Q: How does a small protein grip a surface where greasy side chains lie among charged ones, so that covering the first means accommodating the second? That is the problem at this site on a Nocardia permease, and the starting point is a 66-residue minibinder.

Target: MIDTDEFGELVLTIRSDTDSPQPTDVRIELRAPRMFDTYAIDFEVRAVHPFAHVELGVRTLGGDGLADFLDALAEDFHGWHGARTWHSIDREFMLSAEHHGYVHLRWGLARRYLHGSLLAREWLFETTTLHAAGESIRTLATDMRTFLSAAS

Starting binder: GEVVGYLFDENDNAIAMLVFDQEPGELPKDIRVLISNDSGLSEEQKEKLAEKLAEAFAEAFAEAFQ

Computed backbone of the complex, before any changes:
């Protein structure tokens, strides 16, 4: 769901579907999409849970194909085996999708060290949202494309 | 880090982002190259390519500023 916060910034809020088998109180918020330059889109990510609040600035190369990744999940609504994965170019925002009747989206936020391997990280936070296959994921893909396209 | 450039394919699509690990305006000691998801490379291949490119840029910058 796309809305505007109290400061006029664009917010995409992601929650488990209300009819999911194991709904959680977690939400993922993407906020304030900006063009850093002609190529890079930056935005803030927040993971909000009753006992955790994590936030991170994320840099992407033109969105790194996140909306396309979600569209592809929606196209395969009948299911797939194993995990399908996506990450931002800096590997600080990540997504892993498994189909278990509902689509389980495992969102990852990580801080990477400035030096050394891109696989090394200072901390990692992961949380899961559950979505009905097909239409629910397709709506998320559409909302994600709208959010990233609004970068200015 | 500070973004200092991009690499493009033959169709003018940005496929990599170059960042400095040092303060702006200083000669870089460590240039990090971040490879686009659109490269078609595995994560291990991206890391290896990024390392090789970073070495090449560091060498070229060192020669340019001798």
């Amino acid at each position: 769901m796309i809305d505007t916060d109290e400061f006029g910034e664009l917010v995409l809020t992601i929650r488990s579907d209300t009819d999911s088998p194991q709904p959680t109180d977690v939400r993922i918020e993407l906020r304030a999409p900006r063009m850093f330059d002609t190529y890079a889109i930056d935005f803030e990510v927040r993971a909000v849970h009753p006992f955790a609040h994590v936030e991170l600035g994320v840099r992407t190369l033109g969105g790194d194909g996140l909306a396309d990744f979600l569209d592809a999940l929606a196209e395969d609504f009948h299911g797939w085996h194993g995990a399908r994965t996506w990450h931002s170019i800096d590997r600080e925002f990540m997504l892993s999708a498994e189909h278990h009747g509902y689509v389980h989206l495992r969102w990852g936020l990580a801080r990477r060290y400035l030096h050394g391997s891109l696989l090394a990280r200072e901390w990692l936070f992961e949380t899961t949202t559950l979505h009905a296959a097909g239409e629910s994921i397709r709506t998320l893909a559409t909302d994600m494309r709208t959010f990233l396209s609004a970068a200015s | 880090g500070e973004v200092v450039g991009y690499l493009f394919d033959e169709n003018d699509n940005a496929i990599a982002m170059l960042v400095f690990d040092q303060e702006p305006g200083e000669l870089p000691k460590d240039i990090r190259v971040l490879i686009s998801n659109d490269s078609g490379l595995s994560e291990e291949q991206k890391e290896k390519l990024a390392e090789k490119l970073a070495e090449a840029f560091a060498e070229a910058f060192a020669e340019a500023f001798q």

A: Every structure and outcome here is computed, and none of these binders has been made or assayed. In the starting model, the binder's strands lie against target Phe36, Tyr39, Leu61 and Ile89, while its helix offers polar groups to target His87, Arg91 and Ser117.

Q: The first trial is Y6W/M17W, in the binder's first and second strands. How does it fare?

A: It comes out far behind the starting baseline in the prediction. Binder Tyr6 hydrogen-bonds to target Asp37 and rests on Tyr39 and Leu61, while binder Met17 lies against target Arg59 and Ile89. The variant has no reliable placement, perhaps because two tryptophans are too bulky here.

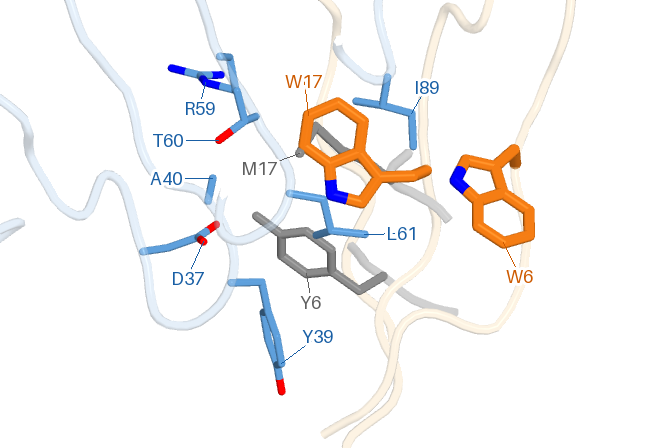
Y6W/M17W near target Asp37, Tyr39, Arg59 and Ile89, with old side chains gray, new ones orange and target residues blue. Here and below, any dashes link polar atoms that lie close in one sampled model; the text follows the consensus of the predictions, so the two can differ.

Q: What about L34M/I35F/E43N/K46N, spanning the third strand and the helix?

A: The prediction puts it behind. In the baseline, binder Leu34 covers target Ile89 and Asp90, and binder Glu43 pairs with target Arg91; the other two positions only graze the target. Losing that salt bridge may matter, but the new contacts are uncertain.

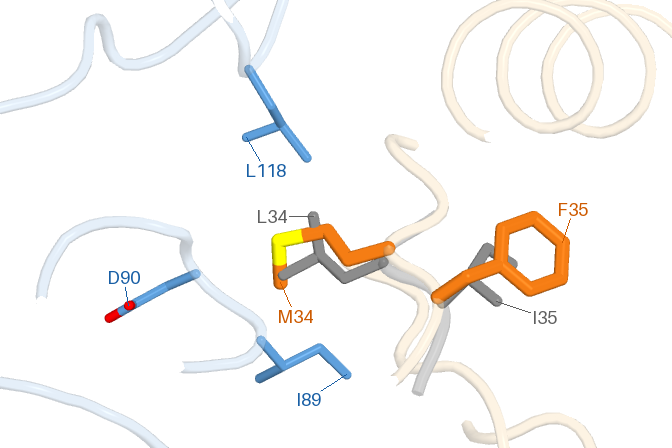
L34M/I35F beside target Ile89, Asp90 and Leu118.

Q: And F8R/A14N, in the first strand and the following loop?

A: This also comes out behind, with no dependable pose. Binder Phe8 and Ala14 meet target Tyr39 and Leu61 respectively, and polar replacements plausibly suit that greasy patch less well.

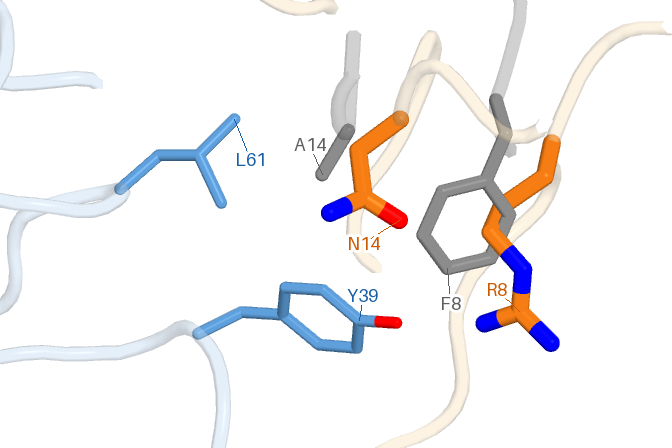
F8R/A14N beside target Tyr39 and Leu61.

Q: What does L34Y do alone?

A: It comes out ahead in the prediction and becomes the baseline. Tyr34 keeps leucine's target partners, Ile89 and Asp90, and a ring with a polar tip may suit that mixed pair. The binder also shifts: its Glu2 gains a salt bridge to target Arg59, its Val4 replaces Val3 against target Phe36, and its Lys46 approaches the similarly charged target Arg91.

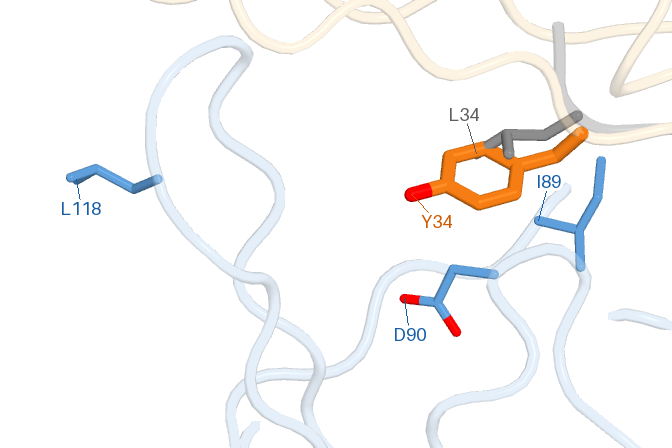
L34Y with target Ile89, Asp90 and Leu118.

Q: With Tyr34 carried forward, how does E2W/Y6L in the first strand compare?

A: It falls far behind in the prediction and cannot be placed with confidence. Tryptophan cannot keep Glu2's salt bridge to target Arg59, and leucine lacks the hydroxyl that Tyr6 can offer target Asp37. Either loss could contribute.

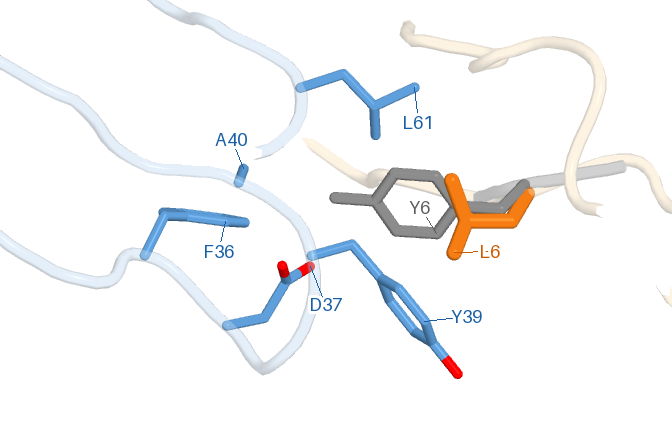
Y6L, overlaid on the earlier design's pose, near target Asp37, Tyr39 and Leu61.

Q: What happens with E2D/A14R/D30N/K46L?

A: The variant comes out far behind, its position unresolved. The mutations shorten the acid reaching target Arg59, put a long cation where alanine meets target Leu61, neutralize a marginal loop residue and remove the positive charge near target Arg91. Any relief from that last change seems outweighed.

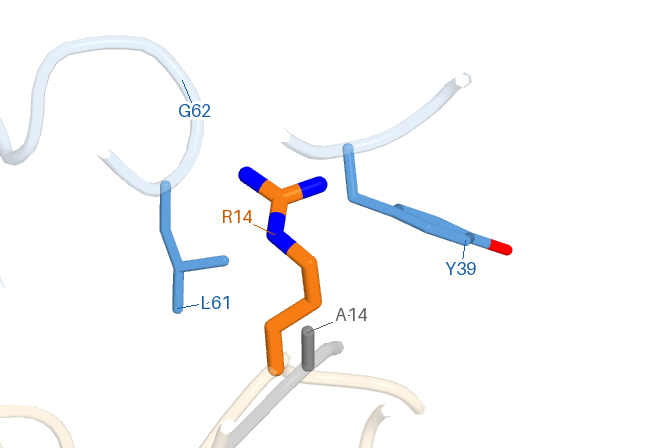
A14R beside target Tyr39, Leu61 and Gly62.

Q: And Y6R/D30E/Y34R/I35V?

A: It too lands far behind in the prediction. The mutations at binder positions 30 and 35 are conservative and peripheral, but arginines replace the rings covering target Tyr39, Leu61 and Ile89. Those are the likelier culprits, though there is no trustworthy pose to check.

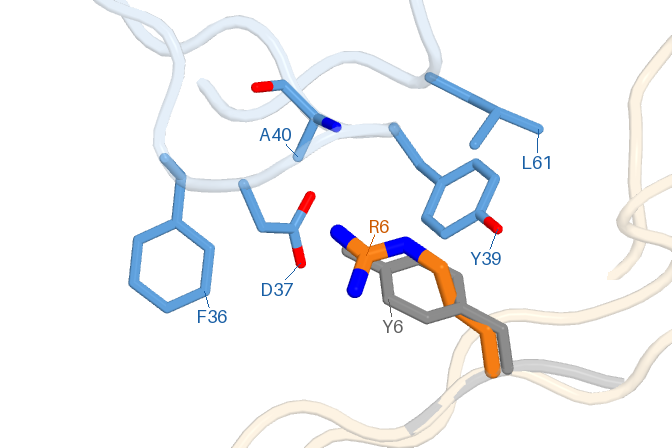
Y6R, overlaid on the earlier design's pose, near target Asp37, Tyr39 and Leu61.

Q: How does the single helix mutation K46Y do?

A: It comes out behind. Tyr46 replaces the like-charge encounter with packing against target Arg91 and Leu118, but the binder moves. Its Glu2 loses target Arg59, its Glu43 loses a hydrogen bond to target His87, and its Val3 returns to target Phe36 in place of Val4. The rearrangement may cost more than the ring gains.

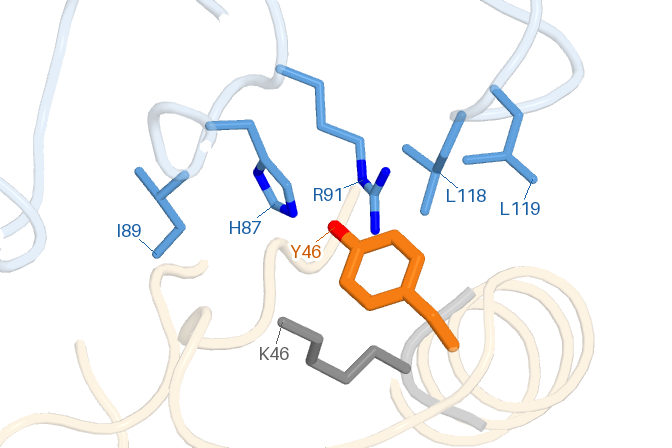
K46Y among target His87, Ile89, Arg91 and Leu118.

Q: What about E51V, further along the helix?

A: The prediction leaves it far behind, without a credible pose. Binder Glu51 has no persistent target contact in this baseline, so the contacts do not explain the result.

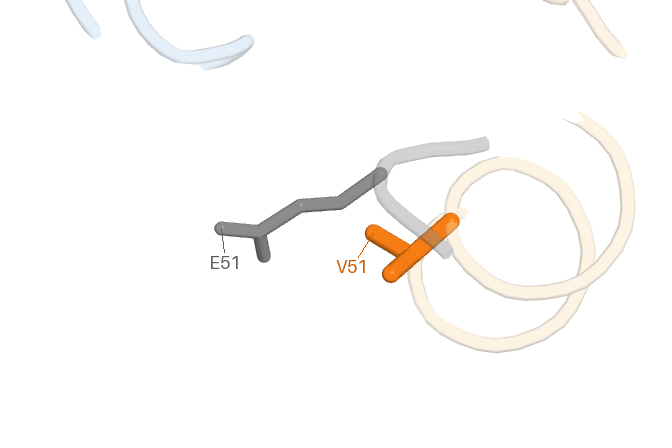
E51V, with no target residue near enough to draw.

Q: And the combination Y34H/K46Y?

A: That comes out behind, and its placement is uncertain. Histidine offers target Ile89 a smaller, more polar ring than tyrosine. However, K46Y beside target Arg91 already trails on its own, so histidine's share is unclear.

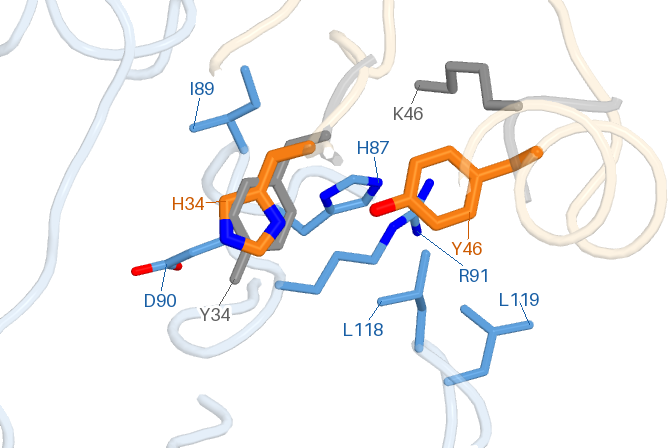
Y34H/K46Y near target His87, Ile89, Asp90 and Arg91.

Q: How does G5T/E47D, in the first strand and the helix, turn out?

A: It comes out ahead in the prediction, and both mutations join the baseline. Asp47 keeps Glu47's salt bridge to target Arg91 without its packing, and binder Lys46 no longer sits close to that arginine. Neither glycine nor threonine at binder position 5 makes steady target contact, though threonine generally favors strands. Either mutation could be responsible.

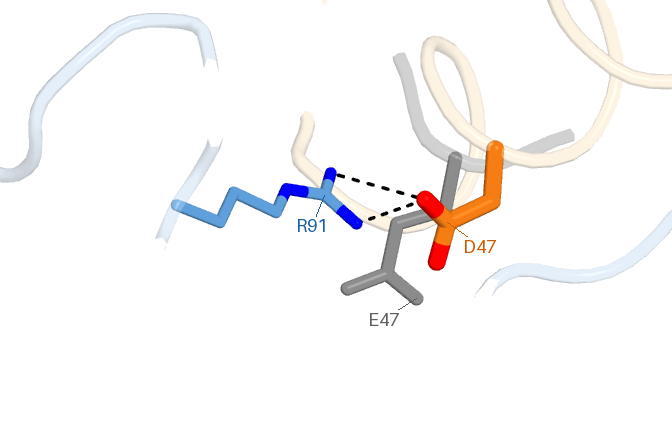
E47D beside target Arg91.

Q: From that baseline, what does Y34A do?

A: It drops behind in the prediction. Binder Tyr34 now spans target Ile89, Asp90 and Leu119, whereas alanine reaches only Ile89. Binder Glu2 also loses its salt bridge, and binder Glu51 a hydrogen bond to target Ser117. The ring's reach appears useful.

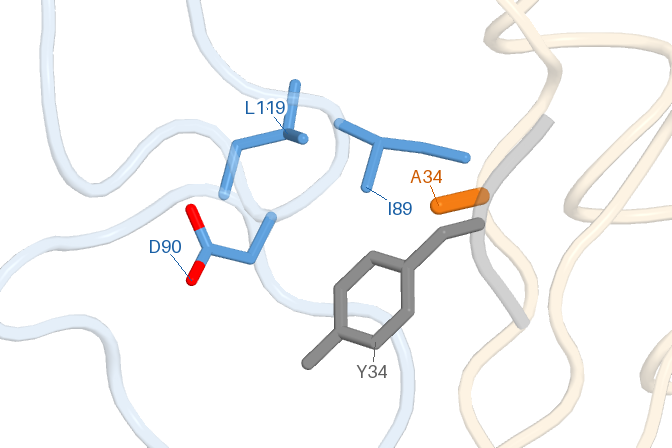
Y34A with target Ile89, Asp90 and Leu119.

Q: What about N37Q/E51H, in a loop and the helix?

A: This pair comes out behind. Gln37 keeps asparagine's hydrogen bonds to target Asp64 and the His87 backbone, and adds packing against His87. Binder His51 still bonds to target Ser117 but lacks glutamate's contact with Leu118. Such similar contacts leave the cause unclear.

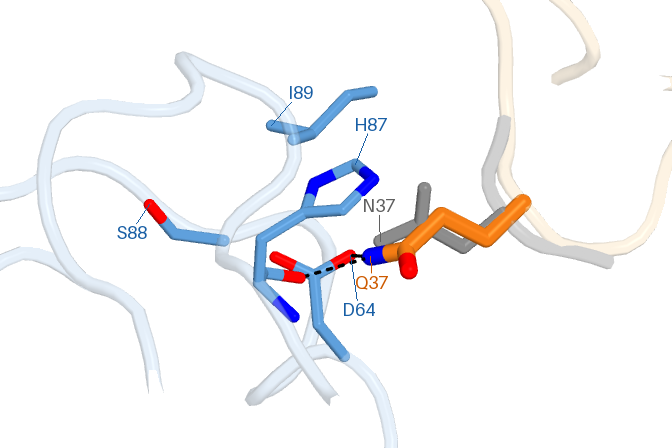
N37Q near target Asp64, His87, Ser88 and Ile89.

Q: And D30N/R32E/D47S/E51R, which changes charge at each position?

A: In the prediction it comes out behind. Ser47 gives up the salt bridge to target Arg91, and Arg51 leaves target Ser117 and Leu118. On the binder's third strand, Glu32 meets target His115 instead of Leu119, which binder Tyr34 also loses. The cost may be spread over several of these contacts.

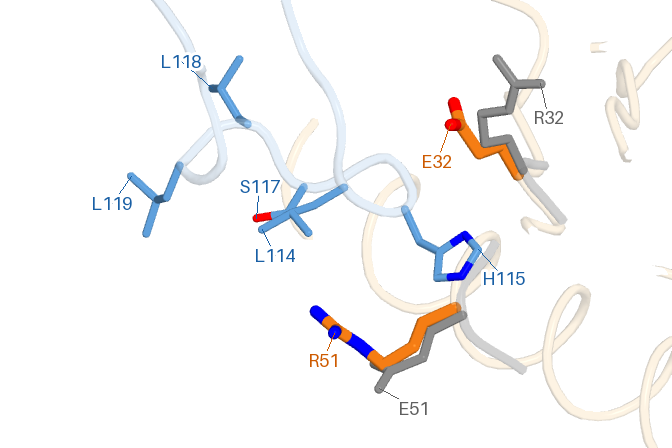
R32E/E51R near target His115, Ser117, Leu118 and Leu119.

Q: How does M17K fare by itself?

A: It ends up far behind, with no settled pose. Methionine lays a flexible, neutral chain against target Arg59 and Ile89. Lysine has a similar length, but would bring a positive charge next to an arginine and a hydrocarbon side chain, probably a poor match for both.

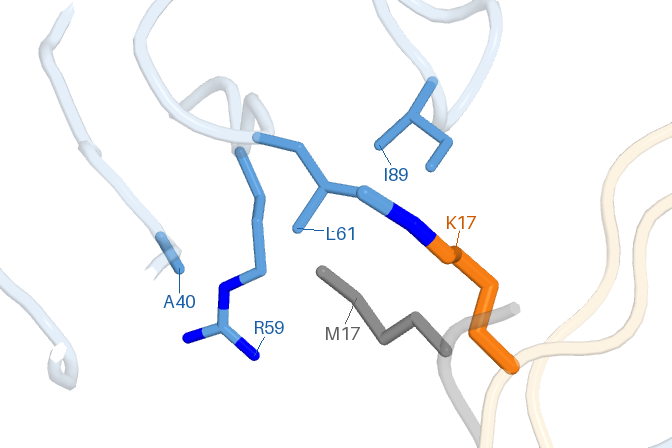
M17K among target Ala40, Arg59, Leu61 and Ile89.

Q: What comes of M17F/Y34M/N37S/E51F?

A: The prediction places it far behind. Two binder residues covering target Ile89 change shape, the loop residue bonding to target Asp64 and His87 shortens, and phenylalanine cannot reproduce glutamate's hydrogen bond to target Ser117. No reliable pose emerges, and the effects cannot be separated.

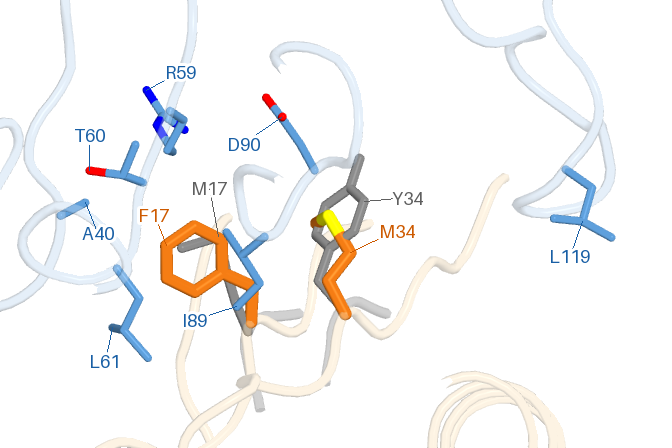
M17F/Y34M near target Arg59, Leu61, Ile89 and Asp90.

Q: And D38K/K46Y/A50Q/E51V, mostly along the helix?

A: It comes out far ahead in the prediction and becomes the baseline. Where Lys46 only brushes target His87 and Arg91, Tyr46 lies against both and hydrogen-bonds to the Ile89 backbone. Unlike alanine, binder Gln50 reaches the target, bonding to the backbones of Ser117 and Leu119. Binder Val51 trades a hydrogen bond for packing on target Ser117 and keeps Leu118, while binder position 38 stays out of contact. Elsewhere, binder Asn37 gains a bond to the target Asp64 backbone, though binder Glu2 and Glu43 lose target Arg59 and His87 respectively.

K46Y and E51V each trail alone on an earlier baseline, so their value seems to depend on their surroundings.

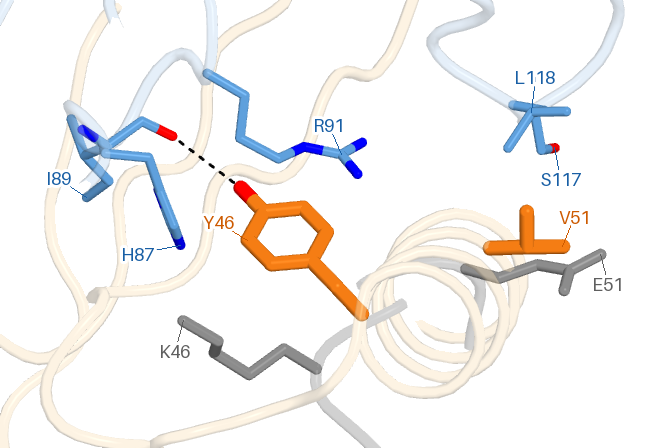
K46Y/E51V with target His87, Ile89, Arg91, Ser117 and Leu118.

Q: What does Y46K, restoring the lysine, do here?

A: It comes out far behind in the prediction. Lys46 hydrogen-bonds to target His87, but loses the ring's packing and its bond to the Ile89 backbone, and sets a positive charge near Arg91. Binder Asn37 also loses its bond to the target Asp64 backbone. This single mutation shows that Tyr46 matters in this setting.

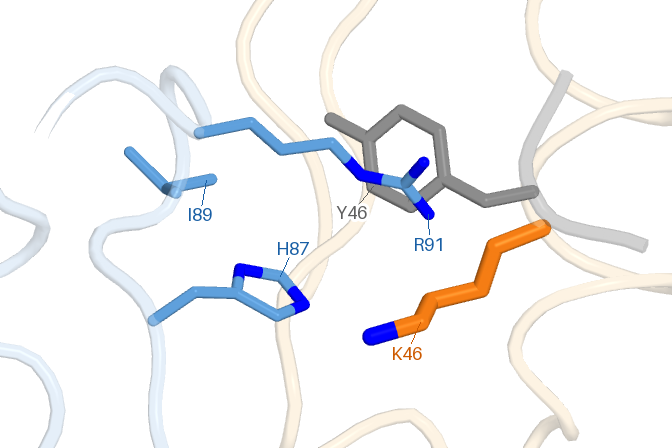
Y46K beside target His87, Ile89 and Arg91.

Q: How about R32F/S36A, in the third strand and the loop after it?

A: The pair falls far behind in the prediction. Phe32 touches target Leu114 and Leu119 just as arginine does, and binder position 36 remains marginal, so local contacts explain little. Binder Asn37 and Tyr46 lose their bonds to the target Asp64 and Ile89 backbones, and binder Asp30 leaves target Leu114, suggesting an indirect effect.

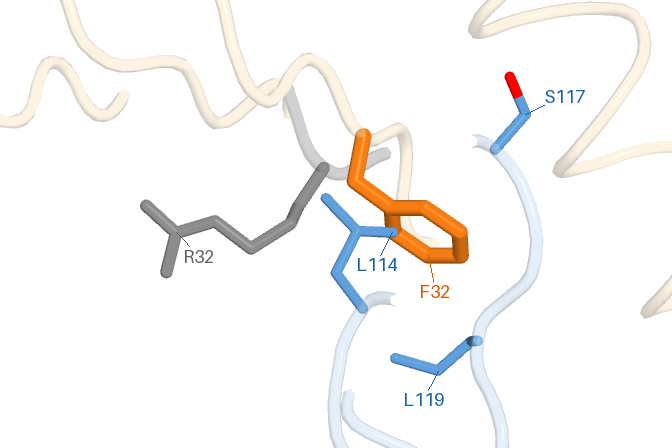
R32F near target Leu114, Ser117 and Leu119.

Q: Which design is best overall?

A: The one carrying G5T/L34Y/D38K/K46Y/E47D/A50Q/E51V, which comes out far ahead of the start with a confidently predicted interface.

Final binder: GEVVTYLFDENDNAIAMLVFDQEPGELPKDIRVYISNKSGLSEEQYDKLQVKLAEAFAEAFAEAFQ

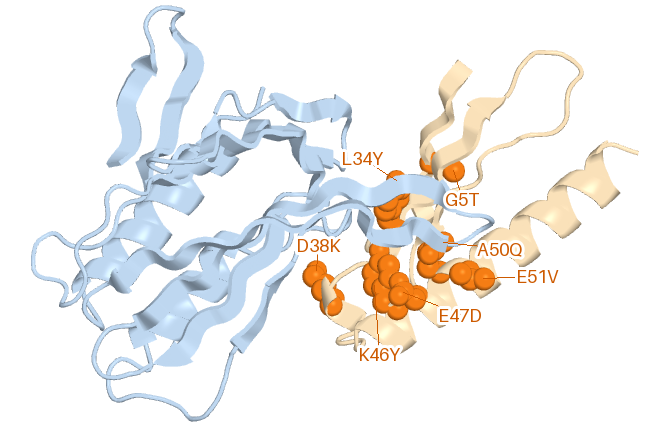
The final complex, with the target pale blue, the binder pale orange and side chains differing from the start as orange spheres.

Q: What does this target want from a binder?

A: On the binder's strands, the predictions favor uncharged cover for the greasy patches: aromatic Tyr6 and Phe8 over target Tyr39, with Tyr6 also bonding to target Asp37, flexible Met17 against target Arg59 and Ile89, and Tyr34 across target Ile89, Asp90 and Leu119.

They also favor side chains that hydrogen-bond to the target's backbone, as binder Asn37, Tyr46 and Gln50 do, with binder Val51 alongside on target Leu118. Acids at binder positions 43 and 47 complement target Arg91.

They disfavor lysine at binder position 17, a return to lysine at 46 in the final helix, and alanine at 34. Variants replacing binder Tyr6, Phe8 or Arg32 also trail, though always with other mutations present. Tyr46 and Val51 are favored as part of a group that includes Gln50, so neither should be expected to help alone.